# Reading a minibinder interface on a pentatricopeptide repeat protein

The surface covered by the binder lay at the N-terminal end of a pentatricopeptide repeat-containing protein from Ranunculales, represented here by what may be a single domain. It was a helical face of small, aliphatic and aromatic side chains, bordered by charged ones. All structures and binding outcomes here were predicted from modelled complexes, and none was measured.

Target sequence: MLHDDVTFIGVLSACSYTGRVEDGMNFFESMRSKYSVEPTAEHYACVVDLLGRAGLVQKALIMIEKMPIQADAVIWGTLLGKCKMHMNMEVAEVAAKKLVQLEPQNAGHNILLSNIYAWKRR

Starting binder, 82 residues: LSAFEKEQKEVVKEVKSKPTLSKDEVDDALIKLGSQASSYIKRLKSSSSLSSSDFEYLSDKVNEIFVDSVSKVLDYADELNS

In silico complex, binder last:
């Protein structure tokens, strides 16, 4: 292995900062297929942010569901924020439900889920 | 810092000297740029003479140069495809 996790996070972050979604995704796929580097939670968080900034929240959801690690509240919260920004309430509902499951003591998640349902009925 | 910036510019120059770029060549260039930035930050961390504010300033400058270098490589790759 000729490269470390920090190098790949740096490149993915640069793509996110510059809004280069396709380039960032291509590099992420090379990370696994060409360089045999297993993505960590930090790498997946970078990819969710990258896709979410571009409004590709369904693709980010598929990534989260497909990844070999368990998504935490940070990843789901990031996805939810991007869904609200891009007005995608279908994916927002999925993310909010996951947040309720992960943090049942956080009443804010339940209020947020109720608001999403109300928005969808409009 | 100037040596780092020169290394970054050399990678960008090499990329721009190619009339075509494969996906592998773009990936390799981005990794070179990232590895240079990571190595420089590591050397800064090992310096006993840097305050944490000096470290933060230099780290920010390294990241600025790195992001610029990445953009130049990707802009050139986009230009070749247009």
């Amino acid at each position: 292995m000729l490269h470390d996790d920090v190098t790949f996070i740096g490149v993915l972050s640069a793509c996110s900062y510059t809004g280069r979604v396709e380039d960032g995704m291509n590099f992420f796929e090379s990370m696994r297929s060409k360089y045999s580097v297993e993505p960590t939670a930090e790498h997946y968080a970078c990819v969710v942010d990258l896709l979410g900034r571009a409004g590709l929240v369904q693709k980010a959801l598929i990534m989260i569901e497909k990844m070999p690690i368990q998504a935490d509240a940070v990843i789901w919260g990031t996805l939810l924020g991007k869904c609200k920004m891009h007005m995608n309430m279908e994916v927002a509902e999925v993310a909010a439900k996951k947040l309720v499951q992960l943090e049942p003591q956080n009443a804010g998640h339940n209020i947020l889920l109720s608001n999403i349902y109300a928005w969808k009925r409009r | 810092l100037s040596a780092f910036e020169k290394e970054q510019k050399e990678v960008v120059k090499e990329v721009k000297s190619k009339p075509t770029l494969s996906k592998d060549e773009v990936d390799d260039a981005l990794i070179k740029l990232g590895s240079q930035a990571s190595s420089y930050i590591k050397r800064l961390k090992s310096s006993s003479s840097l305050s944490s504010s000096d470290f933060e300033y230099l780290s920010d400058k390294v990241n600025e140069i790195f992001v610029d270098s990445v953009s130049k490589v990707l802009d050139y790759a986009d230009e070749l495809n247009s």

The binder's helix 2 lay across target F8, V11, F27, K34 and Y35, while its helix 3 covered target G10, V11, A14, R20 and D23. Each variant was made from the working design, meaning the best so far, and compared with it.

## 1. Positions 31 and 74

Once I to S at position 31 and L to I at position 74 were introduced, predicted binding weakened sharply. Binder I31 had packed against target H3, F8, F27 and Y35, and binder L74 against target R20 and D23. The variant could not be placed reliably. Serine would probably leave the aromatic cluster poorly filled, though either mutation could have been responsible.

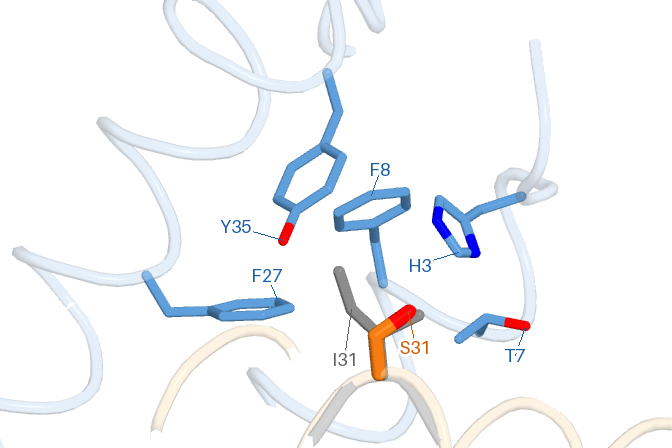
I to S at position 31, overlaid on the earlier pose near target H3, F8, F27 and Y35, with the old side chain gray, the new one orange and target residues blue. Each close-up shows one of several predicted models, with close polar atoms joined by dashes; the description keeps to bonds found in a majority of the models.

## 2. Positions 35 and 75

With S to A at position 35 and D to P at position 75, predicted affinity decreased greatly. Binder S35 had grazed target T7, and binder D75 had formed a salt bridge with target R20. No dependable complex emerged. Proline lacks a backbone amide hydrogen and may have distorted helix 3, while alanine removed a hydroxyl beside the target.

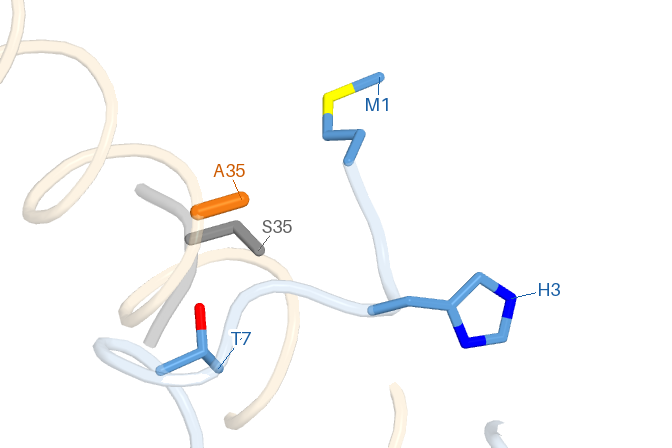
S to A at position 35, with target M1, H3 and T7.

## 3. Positions 35 and 74

Against the working design, S to V at position 35 with L to I at position 74 likely lost on binding by a wide margin. The binding geometry became uncertain. Both new side chains branch at the beta carbon, close to the backbone, which may have crowded target T7 or spoiled the packing on target R20 and D23.

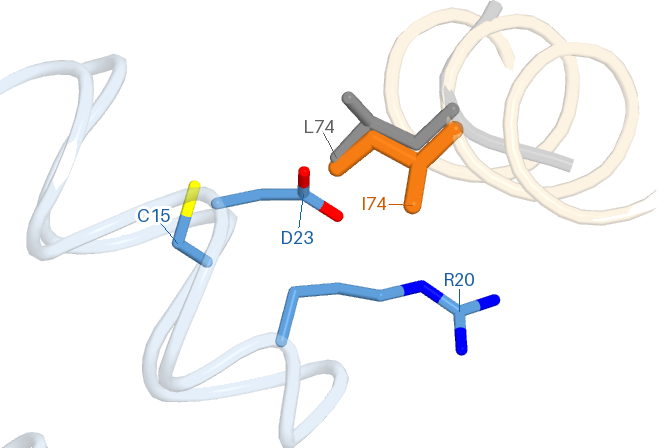
L to I at position 74, with target C15, R20 and D23.

## 4. Positions 24 and 30

On this prediction, D to E at position 24 and L to A at position 30 would make binding much weaker. Binder D24 had held target K34 through packing, a salt bridge and a backbone hydrogen bond, and binder L30 had rested on target V11 and F27. No trustworthy arrangement was found. Glutamate kept the charge, so lost hydrophobic bulk at position 30 seemed the likelier cause, although the added length at 24 could also have mattered.

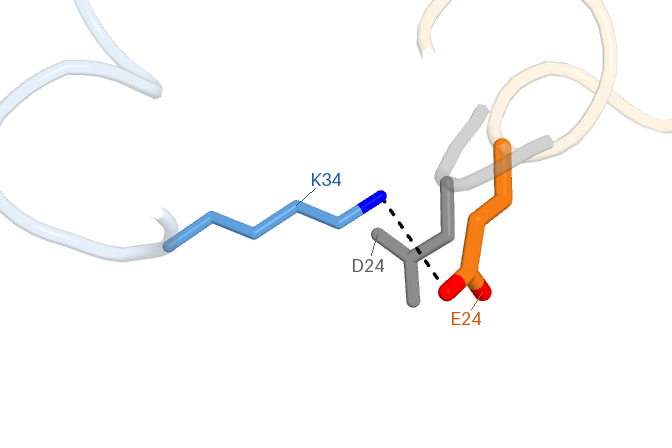
D to E at position 24, with target K34.

## 5. Positions 27 and 42

Carrying D to H at position 27 and K to R at position 42, the binder was improved in predicted binding. Like the aspartate, binder H27 packed on target F27 and Y35 and hydrogen-bonded to target S30, but it also reached target N26. Binder R42 formed a salt bridge with target D4, where lysine had made no lasting contact.

Elsewhere, binder S38 gained a hydrogen bond to target T7, while binder K23 lost its hold on target N26 and S30. A ring beside aromatic residues and a guanidinium facing a carboxylate were both plausible gains. The pair entered the working design.

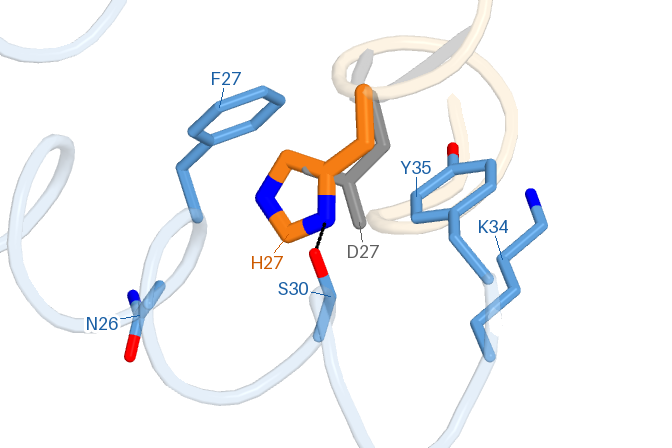
D to H at position 27, with target N26, F27, S30 and Y35.

## 6. Positions 34 and 66

Once G to E at position 34 and F to M at position 66 were introduced, the modelled interaction weakened greatly. Binder G34 had just brushed target T7, and binder F66 had covered target G10 and V11. The variant had no well-defined placement. Glutamate may not have fitted where glycine sat, and flexible methionine may have covered this shallow patch less well than a flat ring.

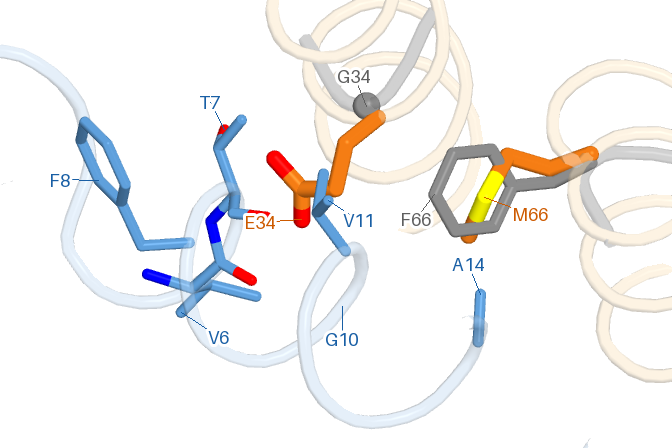
G to E at position 34 and F to M at position 66, overlaid on the earlier pose near target T7, G10 and V11.

## 7. Positions 30 and 67

The variant with L to G at position 30 and V to I at position 67 fell steeply in predicted affinity. Binder V67 had only skimmed target A14 and T18, whereas binder L30 had packed on target V11 and F27. With no reliable complex to inspect, the simplest inference was that glycine removed this packing and loosened the helix. That agreed with variant 4, though neither isolated position 30.

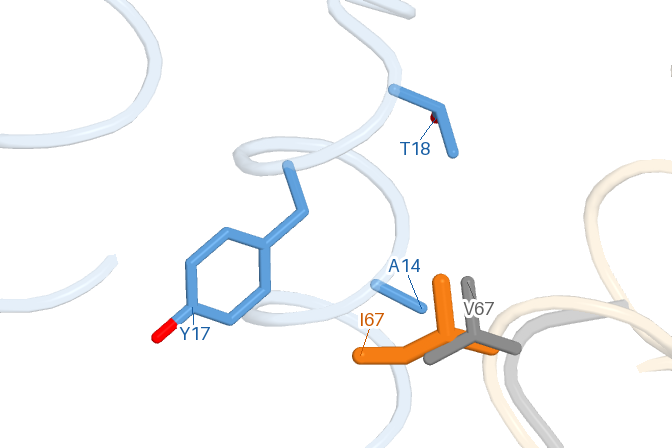
V to I at position 67, with target A14, Y17 and T18.

## 8. Positions 38 and 42

Against the working design, S to F at position 38 with R to Q at position 42 was predicted to lose heavily on binding. Binder S38 had touched target V6 and hydrogen-bonded to target T7, and binder R42 had paired with target D4. The model did not settle on a binding mode. Phenylalanine was perhaps too large for the site, and neutral glutamine could not preserve a salt bridge.

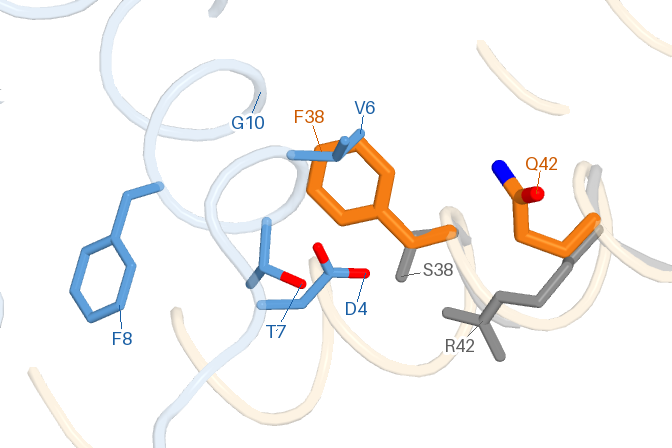
S to F at position 38 and R to Q at position 42, overlaid on the earlier pose near target D4, V6 and T7.

## 9. Positions 35 and 78

On this prediction, S to E at position 35 and D to N at position 78 would make binding far weaker. Binder D78 had bridged to target R20 while lying near the like-charged target D23. Asparagine would remove both the attraction and the repulsion, and glutamate would put a longer, charged side chain beside target T7. The complex was too uncertain to show which mattered.

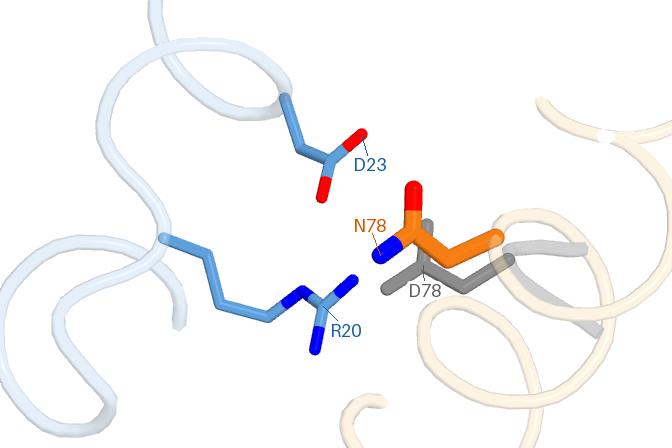
D to N at position 78, overlaid on the earlier pose near target R20 and D23.

## 10. Positions 31 and 38

Carrying I to V at position 31 and S to A at position 38, the binder was improved in computed binding. Binder V31 kept the packing on target F8, F27 and Y35 and also touched target M1 and H3. Binder A38 stayed against target V6 but gave up the hydrogen bond to target T7, which binder S35 now supplied.

Binder H27 also gained a backbone hydrogen bond with target Y35, and binder F66 regained contact with target A14. The smaller side chains may together have let helix 2 sit more snugly. Both were carried forward.

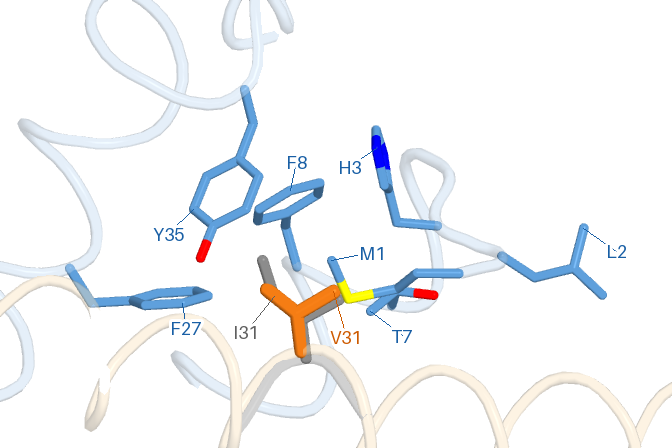
I to V at position 31, with target M1, H3, F8, F27 and Y35.

## 11. Positions 24 and 74

Once D to N at position 24 and L to M at position 74 were introduced, predicted binding weakened severely. No credible placement remained. Asparagine lacked the charge that had paired binder D24 with target K34, and methionine may have fitted target R20 and D23 less well than leucine.

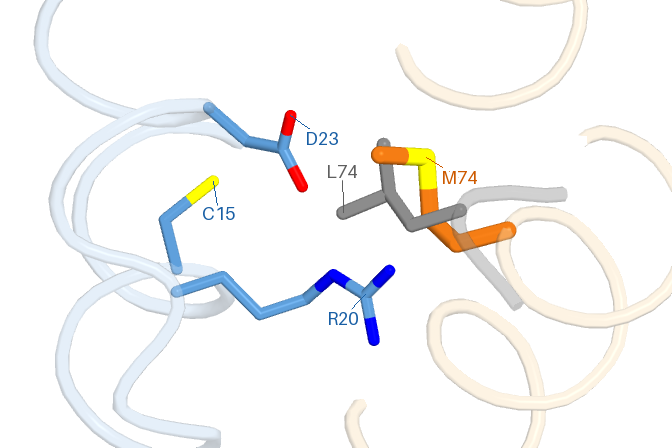
L to M at position 74, with target C15, R20 and D23.

## 12. Positions 24 and 42

With D to N at position 24 and R to I at position 42, expected affinity decreased greatly. The model could not position this binder with any certainty. The mutations removed the charges facing target K34 and D4, so helix 2 had presumably lost its anchoring on both sides of the hydrophobic patch.

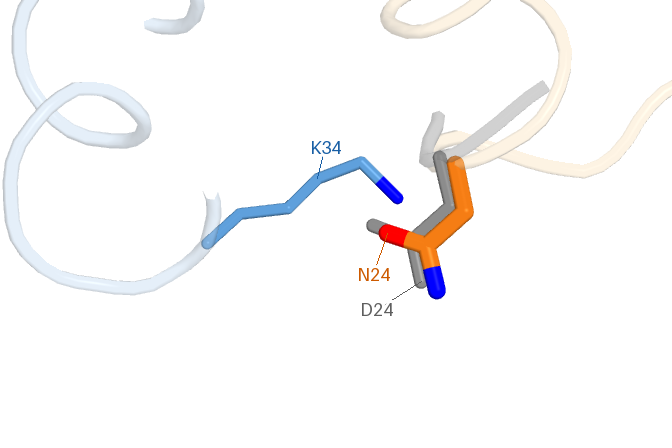
D to N at position 24, overlaid on the earlier pose near target K34.

## 13. Positions 32 and 38

Against the working design, K to R at position 32 with A to G at position 38 likely lost on binding, and by a lot. Binder K32 had grazed target M1 and binder A38 had packed on target V6, but neither replacement kept a stable contact. The binder shifted, and its S35 lost the hydrogen bond to target T7. Glycine may have been too small and flexible to hold this stretch in place.

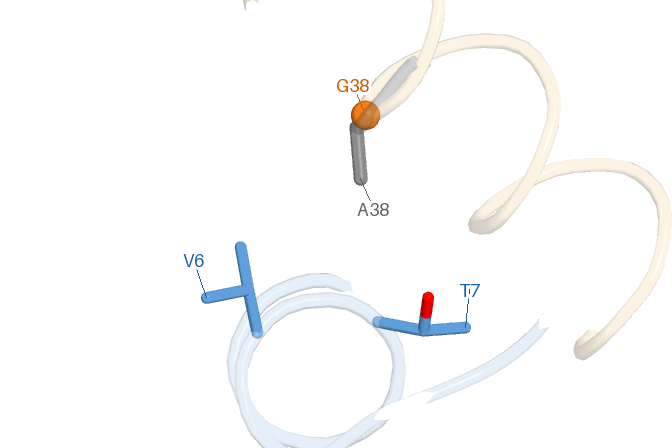
A to G at position 38, with target V6 and T7.

## 14. Positions 27 and 74

On this prediction, H to W at position 27 and L to V at position 74 would make binding much weaker. Binder H27 had nestled against target N26, F27 and Y35, but the variant's placement was unresolved. Tryptophan may have overfilled that site, while valine may have been too short to reach target R20 and D23.

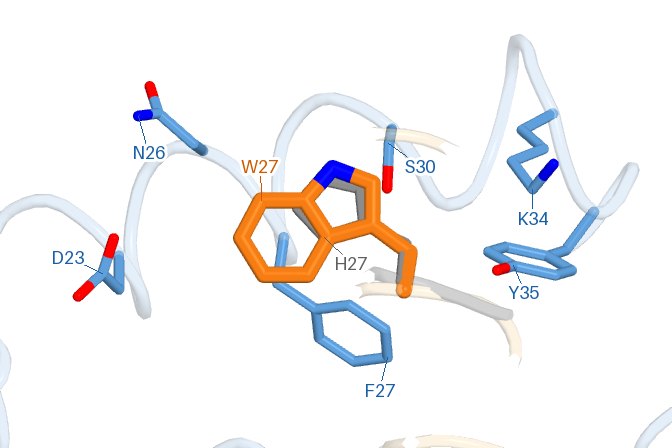
H to W at position 27, with target N26, F27 and Y35.

## 15. Positions 23 and 42

Carrying K to Y at position 23 and R to V at position 42, the binder was badly impaired in predicted binding. No convincing complex was obtained. Binder K23 had made only glancing contact with target N26, so losing the bridge from binder R42 to target D4 was the more evident cost, although a clash from tyrosine remained possible.

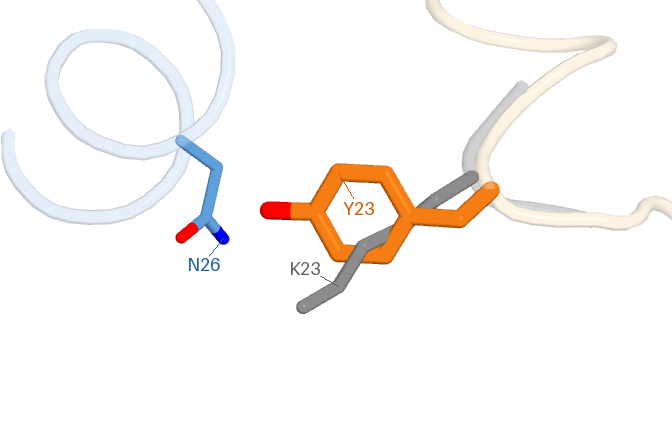
K to Y at position 23, overlaid on the earlier pose near target N26.

## 16. Positions 1 and 75

Once L to P at position 1 and D to W at position 75 were introduced, the modelled interaction strengthened. Position 1, in a binder loop, made no persistent target contact with either residue. Binder W75 only brushed target R20, giving up the aspartate's salt bridge. The contacts did not explain the gain, but they suggested that this bridge was dispensable. Both mutations joined the working design.

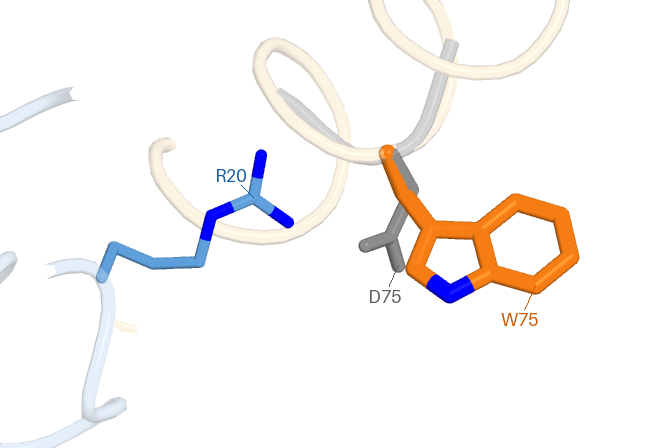
D to W at position 75, with target R20.

## 17. Positions 28 and 66

The variant with D to L at position 28 and F to R at position 66 dropped sharply in predicted affinity. Binder D28 had formed a salt bridge with target K34 and hydrogen bonds with target Y35, all of which leucine lost. The binder adopted a different pose, in which its R66 met target D4, V6 and T7 instead of G10, V11 and A14. These new contacts apparently could not make up for the original ones.

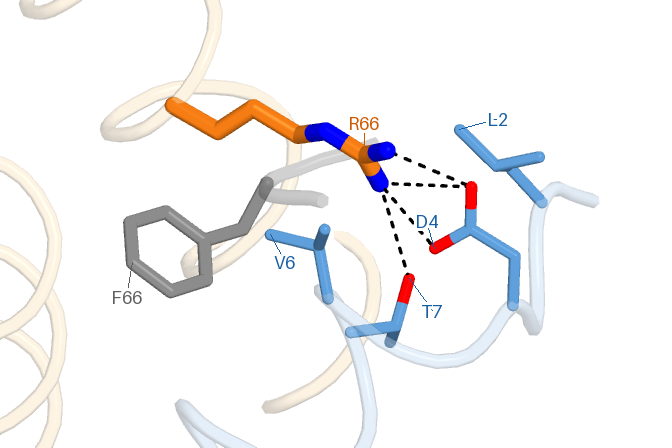
F to R at position 66, with the old binder overlaid on the new pose near target D4, V6 and T7.

## 18. Positions 18 and 46

Against the working design, K to R at position 18 with S to A at position 46 likely tied on binding. Neither binder position, one in a loop and one in helix 2, held a target contact before or after, which fitted the outcome. The working design was kept.

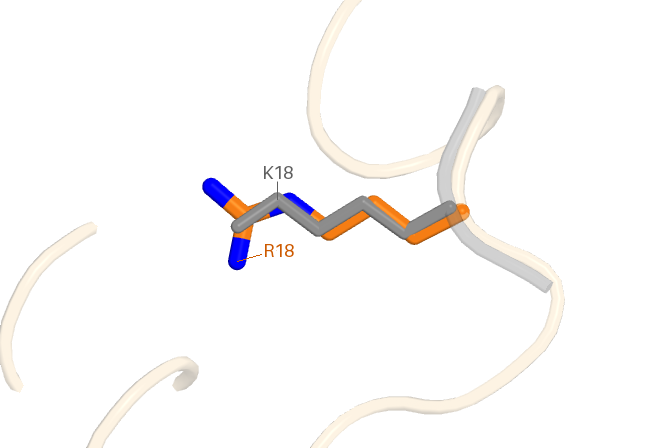
K to R at position 18, with no target residue near enough to draw.

## 19. Positions 31 and 75

On this prediction, V to I at position 31 and W to F at position 75 would make binding far weaker. Binder I31 packed on target H3, F8, F27 and Y35 just as valine had, and binder F75 still only grazed target R20. However, binder H27 lost its backbone hydrogen bond with target Y35, and binder S35 its bond to target T7. Both had appeared in variant 10, suggesting that isoleucine's extra carbon hindered close seating, though position 75 may have contributed.

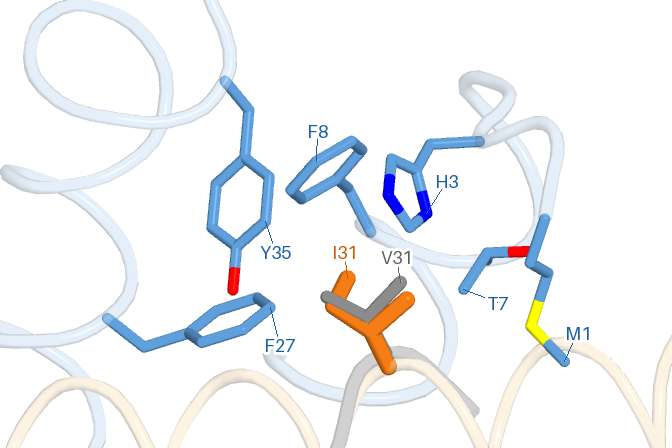
V to I at position 31, with target H3, T7, F8, F27 and Y35.

## What the predictions favor on this target

The best design was variant 16, which combined P1, H27, V31, A38, R42 and W75. It was predicted to bind far better than the start, with a confidently modelled interface.

Final sequence: PSAFEKEQKEVVKEVKSKPTLSKDEVHDALVKLGSQAASYIRRLKSSSSLSSSDFEYLSDKVNEIFVDSVSKVLWYADELNS

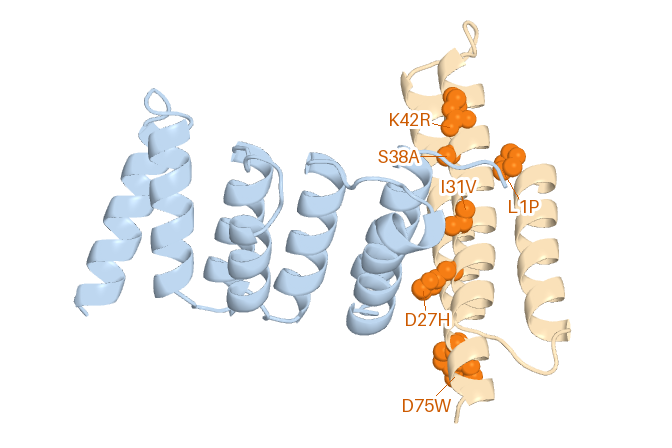
The final complex, with the target pale blue, the binder pale orange and side chains that differ from the start as orange spheres.

Because mutations came in pairs, individual preferences remained inferences. The predictions favored a closely fitted hydrophobic center, with binder L30 and V31 against target V11 and the aromatic cluster, and binder H27 against target F27 and Y35. Helix 3 supported it with an aromatic ring at 66, valines at 67 and 70 over target A14, and leucine at 74.

Near the target's N-terminus, the predictions favored small side chains: binder G34, S35 with its hydroxyl toward target T7, and A38 on target V6. Around the rim they favored complementary charges, with binder D24 and D28 facing target K34, binder R42 facing target D4, and binder D78 facing target R20. Binder position 75 did not need an acid.

The changes to avoid, on these predictions, were removing those rim charges, shrinking L30, making position 31 polar, replacing F66 or L74, adding bulk at 27, 34, 35 or 38, and putting glycine or proline into the contacting helices.